The target was a GNAT acetyltransferase domain-containing protein from Thalassobacillus.

Target sequence: MITVKEISAEDTYRLRHKSLSQNQSMREYHYQGDHLDTTFHLGAFENQKIAGIASFYMETTNAIHSHKQFRLRGLEIPDQDQSLRIATTLLHKANRILYHGNVEYIWCIVKTAARPFYERMGFSPAGETFEIDPSGSQVILYKEVEKP

Starting minibinder sequence: MSELLQIIRRSMKRRRRKSPSLVRLVDRLFEAIEREFGGDEELTEEEGNEAEENVLEVFRRAIREDENGDMTPEVKESFQRVLRFIFIFLRGKR

Co-folded model of the target and the binder:
């Protein structure tokens, strides 16, 4: 059984760190805005062990025509076999929180190769891909916050 | 009060837990937000503007009555940022 709870920014660091390659700076897993009052972090727990994380920031992109947006960052789920199940559970909790807060859209920036995974969770592209070193192209994805 | 507003309220209080006056101000602000925006009826533009001003007056009064110097420029800017975003989200609900 998976339980989703609000967690601290510090609680996300281990899973963010494990998803980074060896030799990356420890600061690469600390995101700007992690400690703002309007930011929240969610953890998915299975048998009281953290199994996934996601963070949500009150941030807007010009790619979406709305003032009421939140950005998703740091969706990290170590068990790839369970990734869709755990991610969907995290997003369901986030959608409920955001819907009742009158938020209209969730958006994220992801590697283009990851787009199919996010599209299975209801995200759509919000514009053209753009290049980064050395990971390849990235794309902005978004989804409407739905009535739960 | 929505879960999102409760999360923000708790975060603001936690970050400022060493200042009882700031913790009380957070509670007073969110009580005013609920009083002004918590009804079932959609507010007209004029009613929404008045509601925002009523909440902002709580904040301005706290600035005027700040005896301990807790209302630093950094604290004021942080509170103003949160209020501006909350007002955007509360206007035109759903």
């Amino acid at each position: 059984m998976i339980t989703v709870k609000e967690i601290s920014a510090e609680d996300t660091y281990r899973l963010r760190h494990k998803s980074l390659s060896q030799n990356q700076s420890m600061r690469e897993y600390h995101y700007q805005g992690d400690h703002l009052d309007t930011t929240f972090h969610l953890g998915a727990f299975e048998n009281q062990k953290i199994a996934g994380i996601a963070s949500f920031y009150m941030e807007t992109t010009n790619a979406i025509h709305s003032h009421k947006q939140f950005r998703l960052r740091g969706l990290e789920i170590p068990d790839q076999d369970q990734s869709l199940r755990i991610a969907t559970t995290l997003l369901h909790k986030a959608n409920r929180i955001l819907y009742h807060g009158n938020v209209e859209y969730i958006w994220c920036i992801v590697k283009t190769a990851a787009r199919p995974f996010y599209e299975r969770m209801g995200f759509s592209p919000a514009g053209e891909t753009f290049e980064i070193d050395p990971s390849g192209s990235q794309v902005i994805l978004y989804k409407e916050v739905e009535k739960p | 009060m929505s879960e999102l507003l409760q999360i923000i309220r708790r975060s603001m209080k936690r970050r400022r837990r060493k200042s009882p006056s700031l913790v009380r101000l957070v509670d007073r602000l969110f009580e005013a937000i609920e009083r002004e925006f918590g009804g079932d009826e959609e507010l007209t533009e004029e009613e929404g503007n008045e509601a925002e001003e009523n909440v902002l007056e709580v904040f301005r009064r706290a600035i005027r009555e700040d005896e301990n110097g807790d209302m630093t420029p950094e604290v004021k800017e942080s509170f103003q940022r949160v209020l501006r975003f909350i007002f955007i989200f509360l206007r035109g609900k759903r």

The structures and effects described here are a model's predictions, plausible but unconfirmed by measurement.

## Step 1: Ser11

Lysine in place of Ser11, in the binder's first helix, gave a better predicted binder. Serine had hydrogen-bonded to the target's Asp37, whereas lysine only rested against it. The contacts alone did not explain the gain, but a positive charge may have suited the target's acidic Asp37 and Glu6. This variant became the incumbent, the design on which subsequent mutations were made.

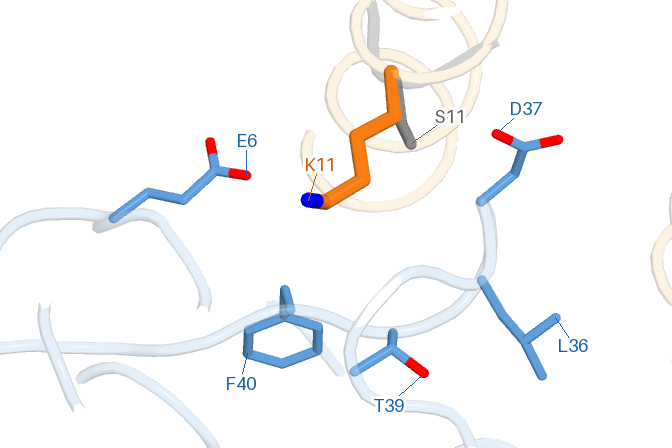
Lysine (orange) in place of Ser11 (gray), with target residues including Glu6, Asp37 and Phe40 in blue. These views use one predicted model apiece and draw its polar contacts as dashes; the text follows the consensus of the predictions, so the two can differ.

## Step 2: Ile7

Arginine in place of Ile7, in the same helix, was predicted to diminish binding greatly. Isoleucine had lain against the target's Glu6, Phe40 and Ile97. Arginine gave up Phe40 and formed a salt bridge to Glu6, while the binder's Arg10 lost its own. The mutation apparently sacrificed hydrophobic contact merely to exchange one ion pair for another.

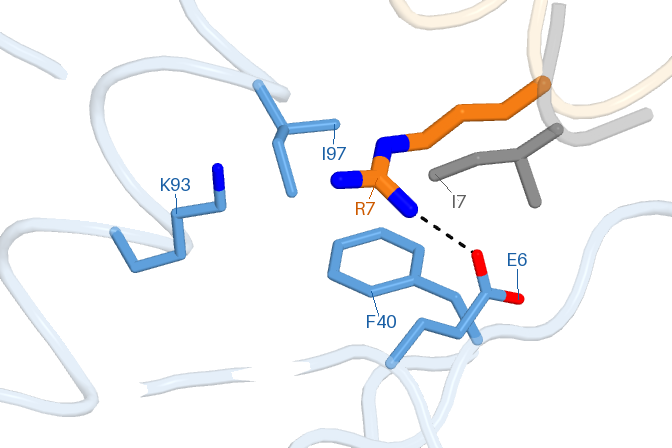
Arginine in place of Ile7, with target Glu6, Phe40, Lys93 and Ile97.

## Step 3: Met12

With arginine in place of Met12, also in the first helix, the design was predicted to bind far worse. Methionine had packed against the target's Asp37. Although arginine offered a complementary charge, the variant could not be placed reliably on the target.

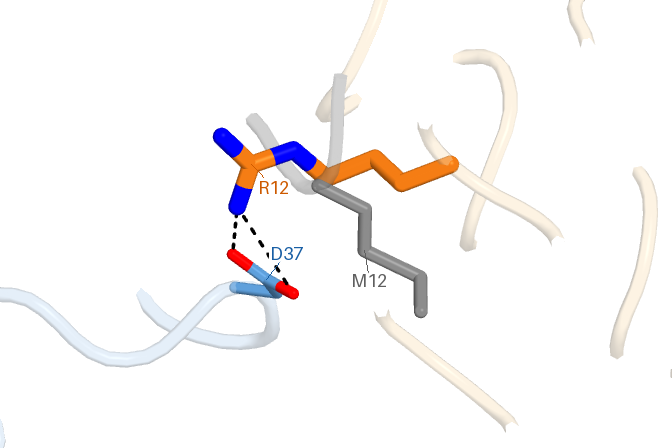
Arginine in place of Met12, with target Asp37.

## Step 4: Ser2

Asparagine in place of Ser2, in the binder's opening loop, left predicted binding essentially unchanged. It kept serine's contact with the target's His100 and added a hydrogen bond to that residue's backbone. Such a bond may gain little when it replaces one to water. Serine was retained.

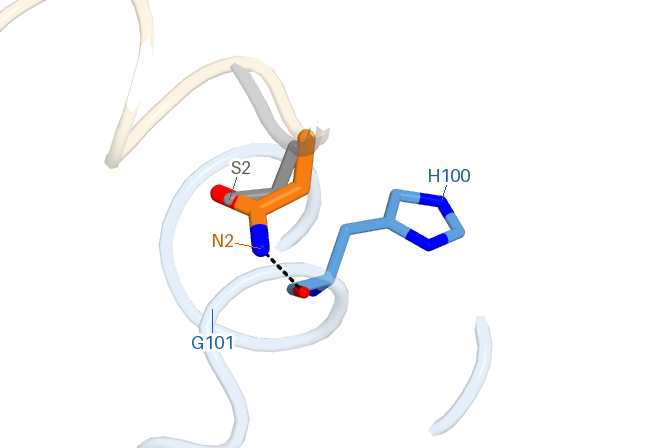
Asparagine in place of Ser2, with target His100 and Gly101.

## Step 5: Met12

Serine in place of Met12 made a much poorer predicted binder, with no dependable bound arrangement. Since both a small polar residue and a long charged one had fared badly, methionine's nonpolar bulk probably mattered, either against the target's Asp37 or within the binder's fold.

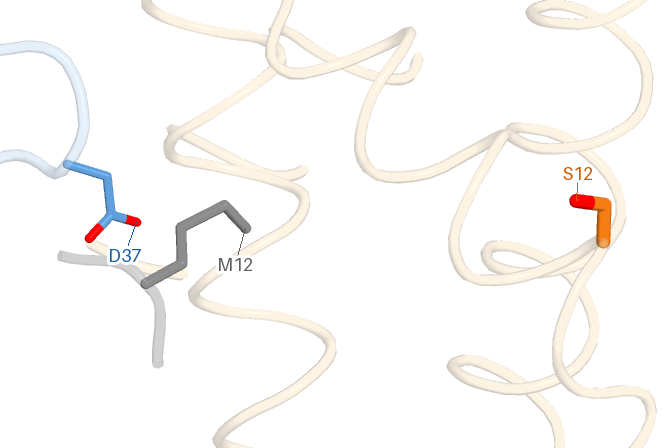
Serine in place of Met12, laid onto the incumbent's pose, with target Asp37.

## Step 6: Leu4

The predicted effect of glutamine in place of Leu4, early in the first helix, was strongly negative. Leucine had nestled among the target's Phe40, Phe70, Ile97 and Gly101, whereas the variant's position on the target was uncertain. This largely hydrophobic patch presumably offered a polar amide little compensation for shedding its water.

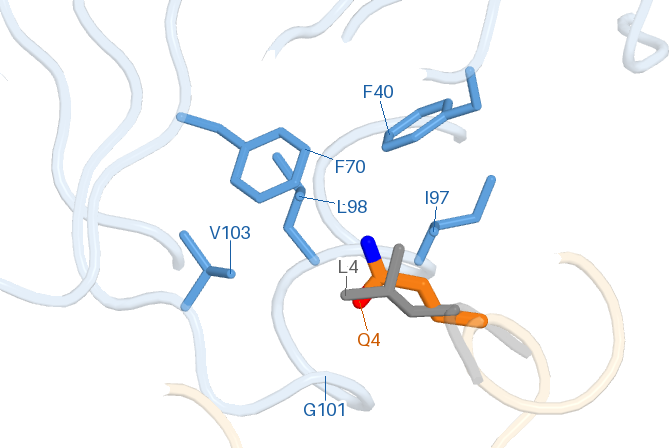
Glutamine in place of Leu4, with target Phe40, Phe70, Ile97 and Gly101.

## Step 7: Leu4

Isoleucine in place of Leu4 gave a poorer predicted binder. It still reached the target's Phe40, Phe70 and Ile97, but not Gly101. The binder's Ile7 also parted from Ile97, and its Arg91 lost a backbone hydrogen bond to target Lys68. Because isoleucine differs from leucine only in its branching, the site seemed to select for shape as well as hydrophobicity.

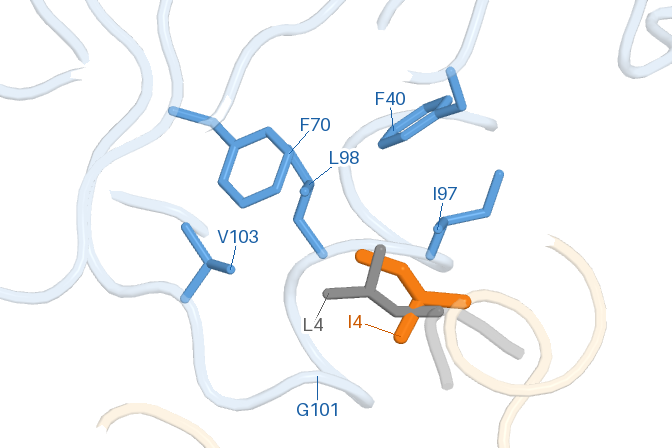
Isoleucine in place of Leu4, with target Phe40, Phe70, Ile97 and Gly101.

## Step 8: Ile8

Tyrosine in place of Ile8, in the first helix, was predicted to diminish binding sharply. It preserved contact with the target's Asp37 and Thr38 and added a hydrogen bond to the Thr38 backbone. Despite some new contacts elsewhere, the binder's Leu4 separated from target Phe70, and its Arg91 lost the bond to target Lys68. The larger ring may have displaced neighboring parts of the interface.

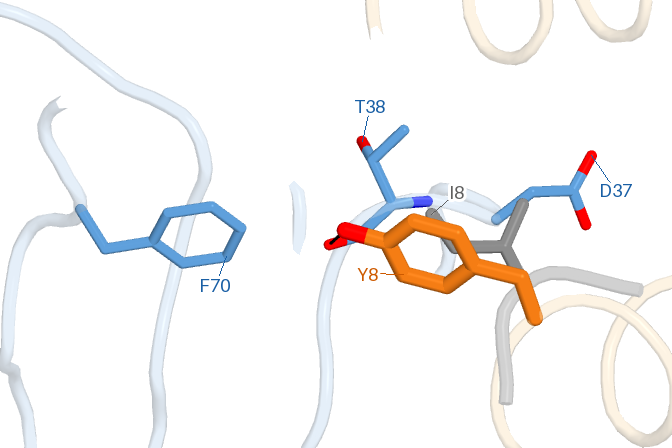
Tyrosine in place of Ile8, with target Asp37, Thr38 and Phe70.

## Step 9: Ser2

With tyrosine in place of Ser2, the design was predicted to bind much worse. Serine had met only the target's His100, while tyrosine also reached Gly101. However, the backbone bond from binder Arg91 to target Lys68 disappeared. As asparagine had been tolerated, the ring's bulk may have shifted how the binder sat.

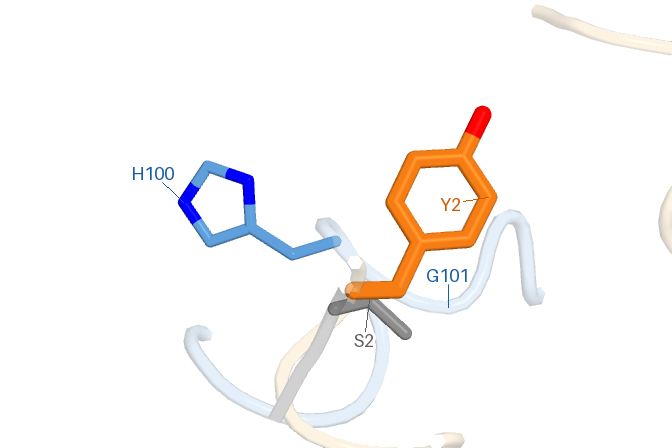
Tyrosine in place of Ser2, with target His100 and Gly101.

## Step 10: Phe89

Leucine in place of Phe89, in the binder's fourth helix, was predicted to boost binding. It kept phenylalanine's contacts with the target's Lys68 and Val103 and the backbone hydrogen bond to Asn102, but relinquished Met58 and Phe70. These losses did not account for the gain, although a smaller hydrophobic side chain may have fitted with less strain. Leu89 joined Lys11 in the incumbent.

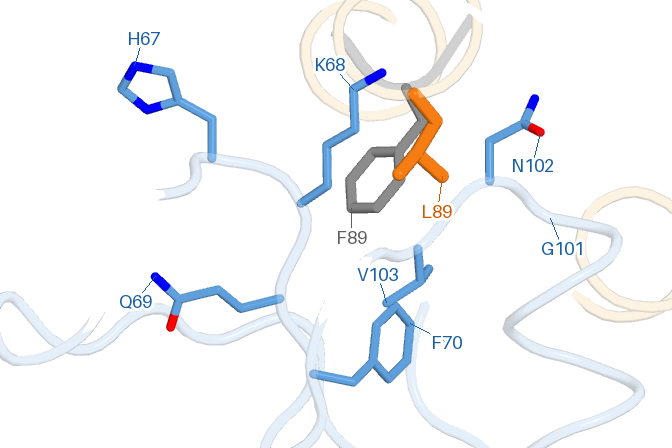
Leucine in place of Phe89, with target Lys68, Phe70, Asn102 and Val103.

## Step 11: Arg15

The predicted effect of glutamate in place of Arg15, in the first helix, was neutral. Arginine had made a salt bridge with the target's Asp37 and a hydrogen bond to its His35 backbone, whereas glutamate only grazed Asp37. The binder's Lys11, which in the incumbent paired with target Glu6 and lay against Phe40, instead bonded to the target's Thr39 backbone. That rearrangement may have offset the losses. Arginine stayed.

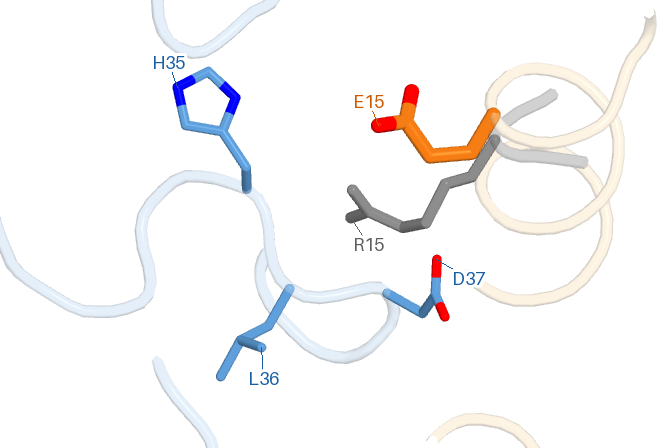
Glutamate in place of Arg15, with target His35, Leu36 and Asp37.

## Step 12: Leu90

Methionine in place of Leu90, in the fourth helix, made no appreciable difference to predicted binding and was not kept. Both side chains merely brushed the target's Asn102, suggesting that this position contributed little to the interface.

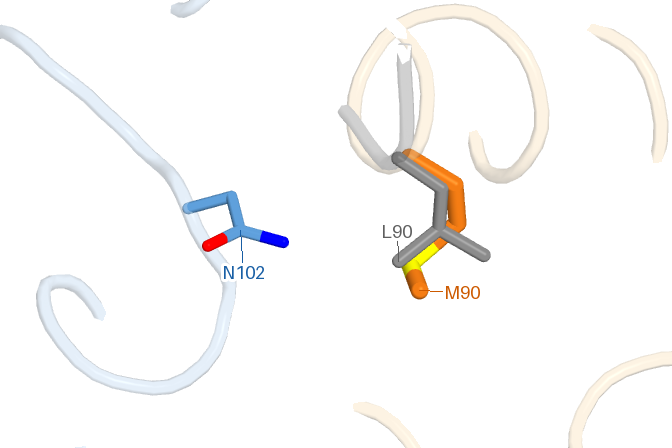
Methionine in place of Leu90, with target Asn102.

## Step 13: Lys93

Asparagine in place of the binder's Lys93, in its closing loop, gave a comparable predicted binder. Lysine had scarcely reached the target's Asn102, and asparagine made only glancing contact with that residue and Lys68. There was apparently little to gain or lose, and the incumbent stood.

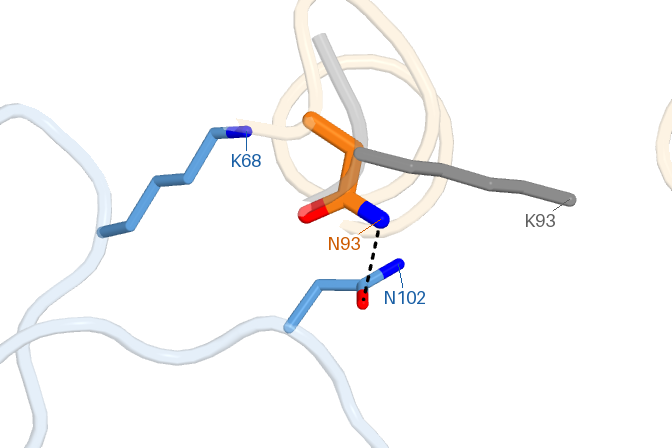
Asparagine in place of binder Lys93, with target Lys68 and Asn102.

## Step 14: Lys11

Phenylalanine in place of Lys11 produced a far poorer predicted binder. Lysine had formed a salt bridge with the target's Glu6 while lying along Asp37 and Phe40, but the variant yielded no trustworthy complex. A rigid, nonpolar ring probably suited this acidic neighborhood less well than either serine or lysine.

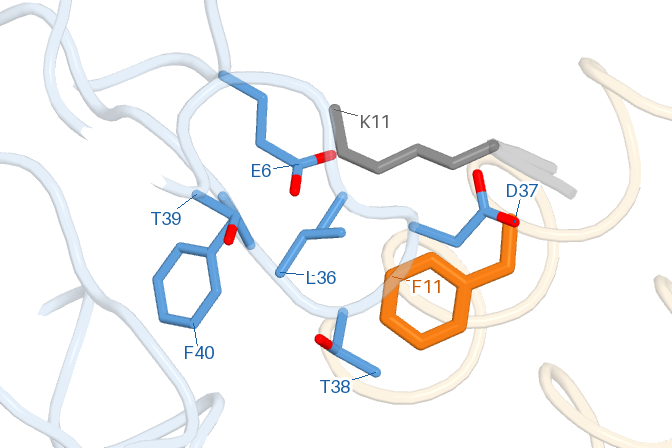
Phenylalanine in place of Lys11, with target Glu6, Asp37 and Phe40.

## Step 15: Phe85

With tyrosine in place of Phe85, in the fourth helix, the design was predicted to bind about as well as the incumbent. The ring stayed against the target's Met58 but lost touch with Phe70, suggesting that the latter contact was dispensable. The added hydroxyl found no bonding partner on the target, and the mutation was not adopted.

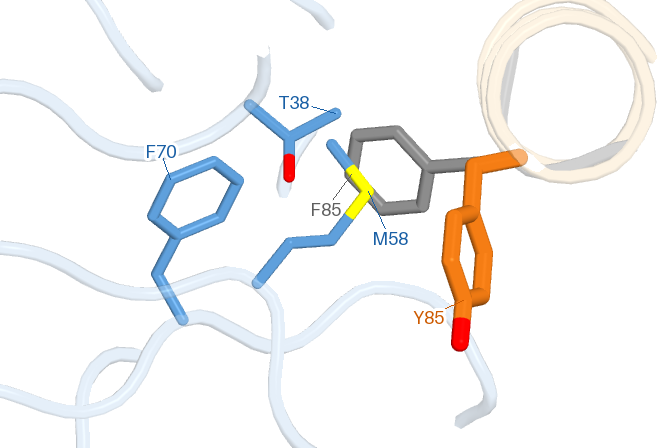
Tyrosine in place of Phe85, with target Thr38, Met58 and Phe70.

## Step 16: Lys93

Arginine in place of the binder's Lys93 was predicted neither to boost nor to diminish binding. It settled against the target's Asn102, which lysine had only skimmed, yet the closer contact brought no evident benefit. The position seemed permissive, and lysine remained.

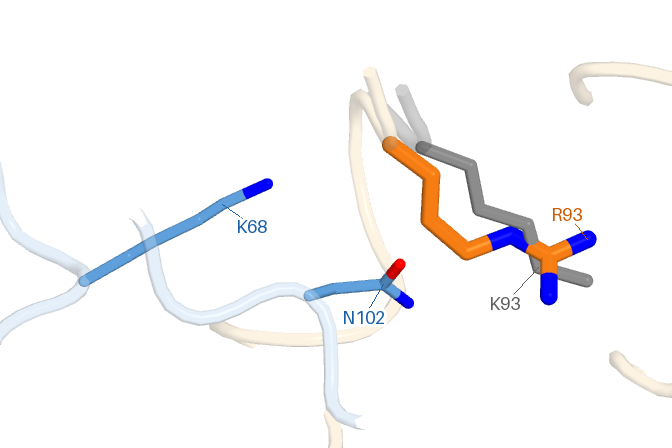
Arginine in place of binder Lys93, with target Lys68 and Asn102.

## Step 17: Phe85

The predicted effect of glutamine in place of Phe85 was positive. Glutamine kept the contact with the target's Met58, let go of Phe70, and both packed against and hydrogen-bonded to Thr38. The binder's Ile8 and Val82 also gained contact with target Asp37, as did its Ile88 with Met58. The flexible amide may have engaged Thr38 in a way that neither ring could, while letting its neighbors sit closer. Gln85 entered the incumbent.

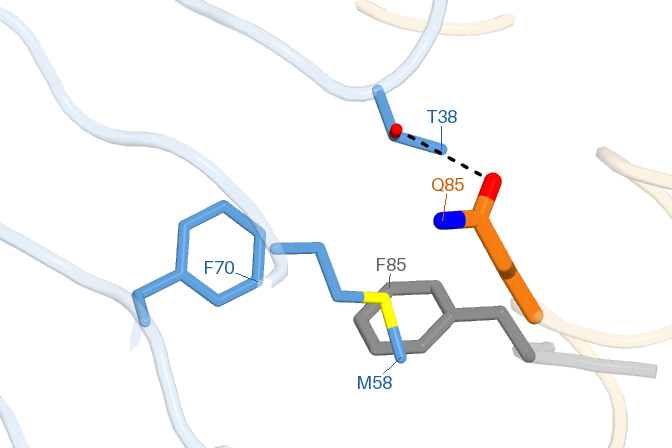
Glutamine in place of Phe85, with target Thr38, Met58 and Phe70.

## The resulting design

The best design combined Lys11, Gln85 and Leu89, and was predicted to bind far better than the start, with a confidently modelled interface.

Final sequence: MSELLQIIRRKMKRRRRKSPSLVRLVDRLFEAIEREFGGDEELTEEEGNEAEENVLEVFRRAIREDENGDMTPEVKESFQRVLRQIFILLRGKR

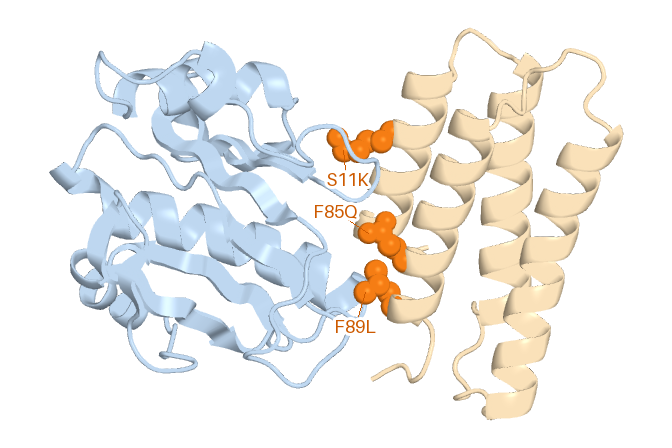
The final complex, with the target pale blue, the binder pale orange and the side chains that differ from the start as orange spheres.

The binder's first and fourth helices carried most of the modelled interface. In the first, the predictions favored leucine at position 4 against the target's Phe40, Phe70 and Ile97, nonpolar isoleucines at 7 and 8, and methionine at 12. At 11 they favored lysine, within reach of the target's acidic Glu6 and Asp37. In the fourth helix they preferred smaller side chains to aromatic rings: glutamine at 85 to hydrogen-bond with target Thr38, and leucine at 89 beside target Lys68. Binder positions 15, 90 and 93 tolerated the mutations tried.

The predictions disfavored polar or charged replacements at binder positions 4, 7 and 12, isoleucine at 4, and bulky rings at 2, 8 and 11. Several poorer predicted binders also lost the backbone bond from binder Arg91 to target Lys68, so a new contact had to be weighed against what it disturbed elsewhere.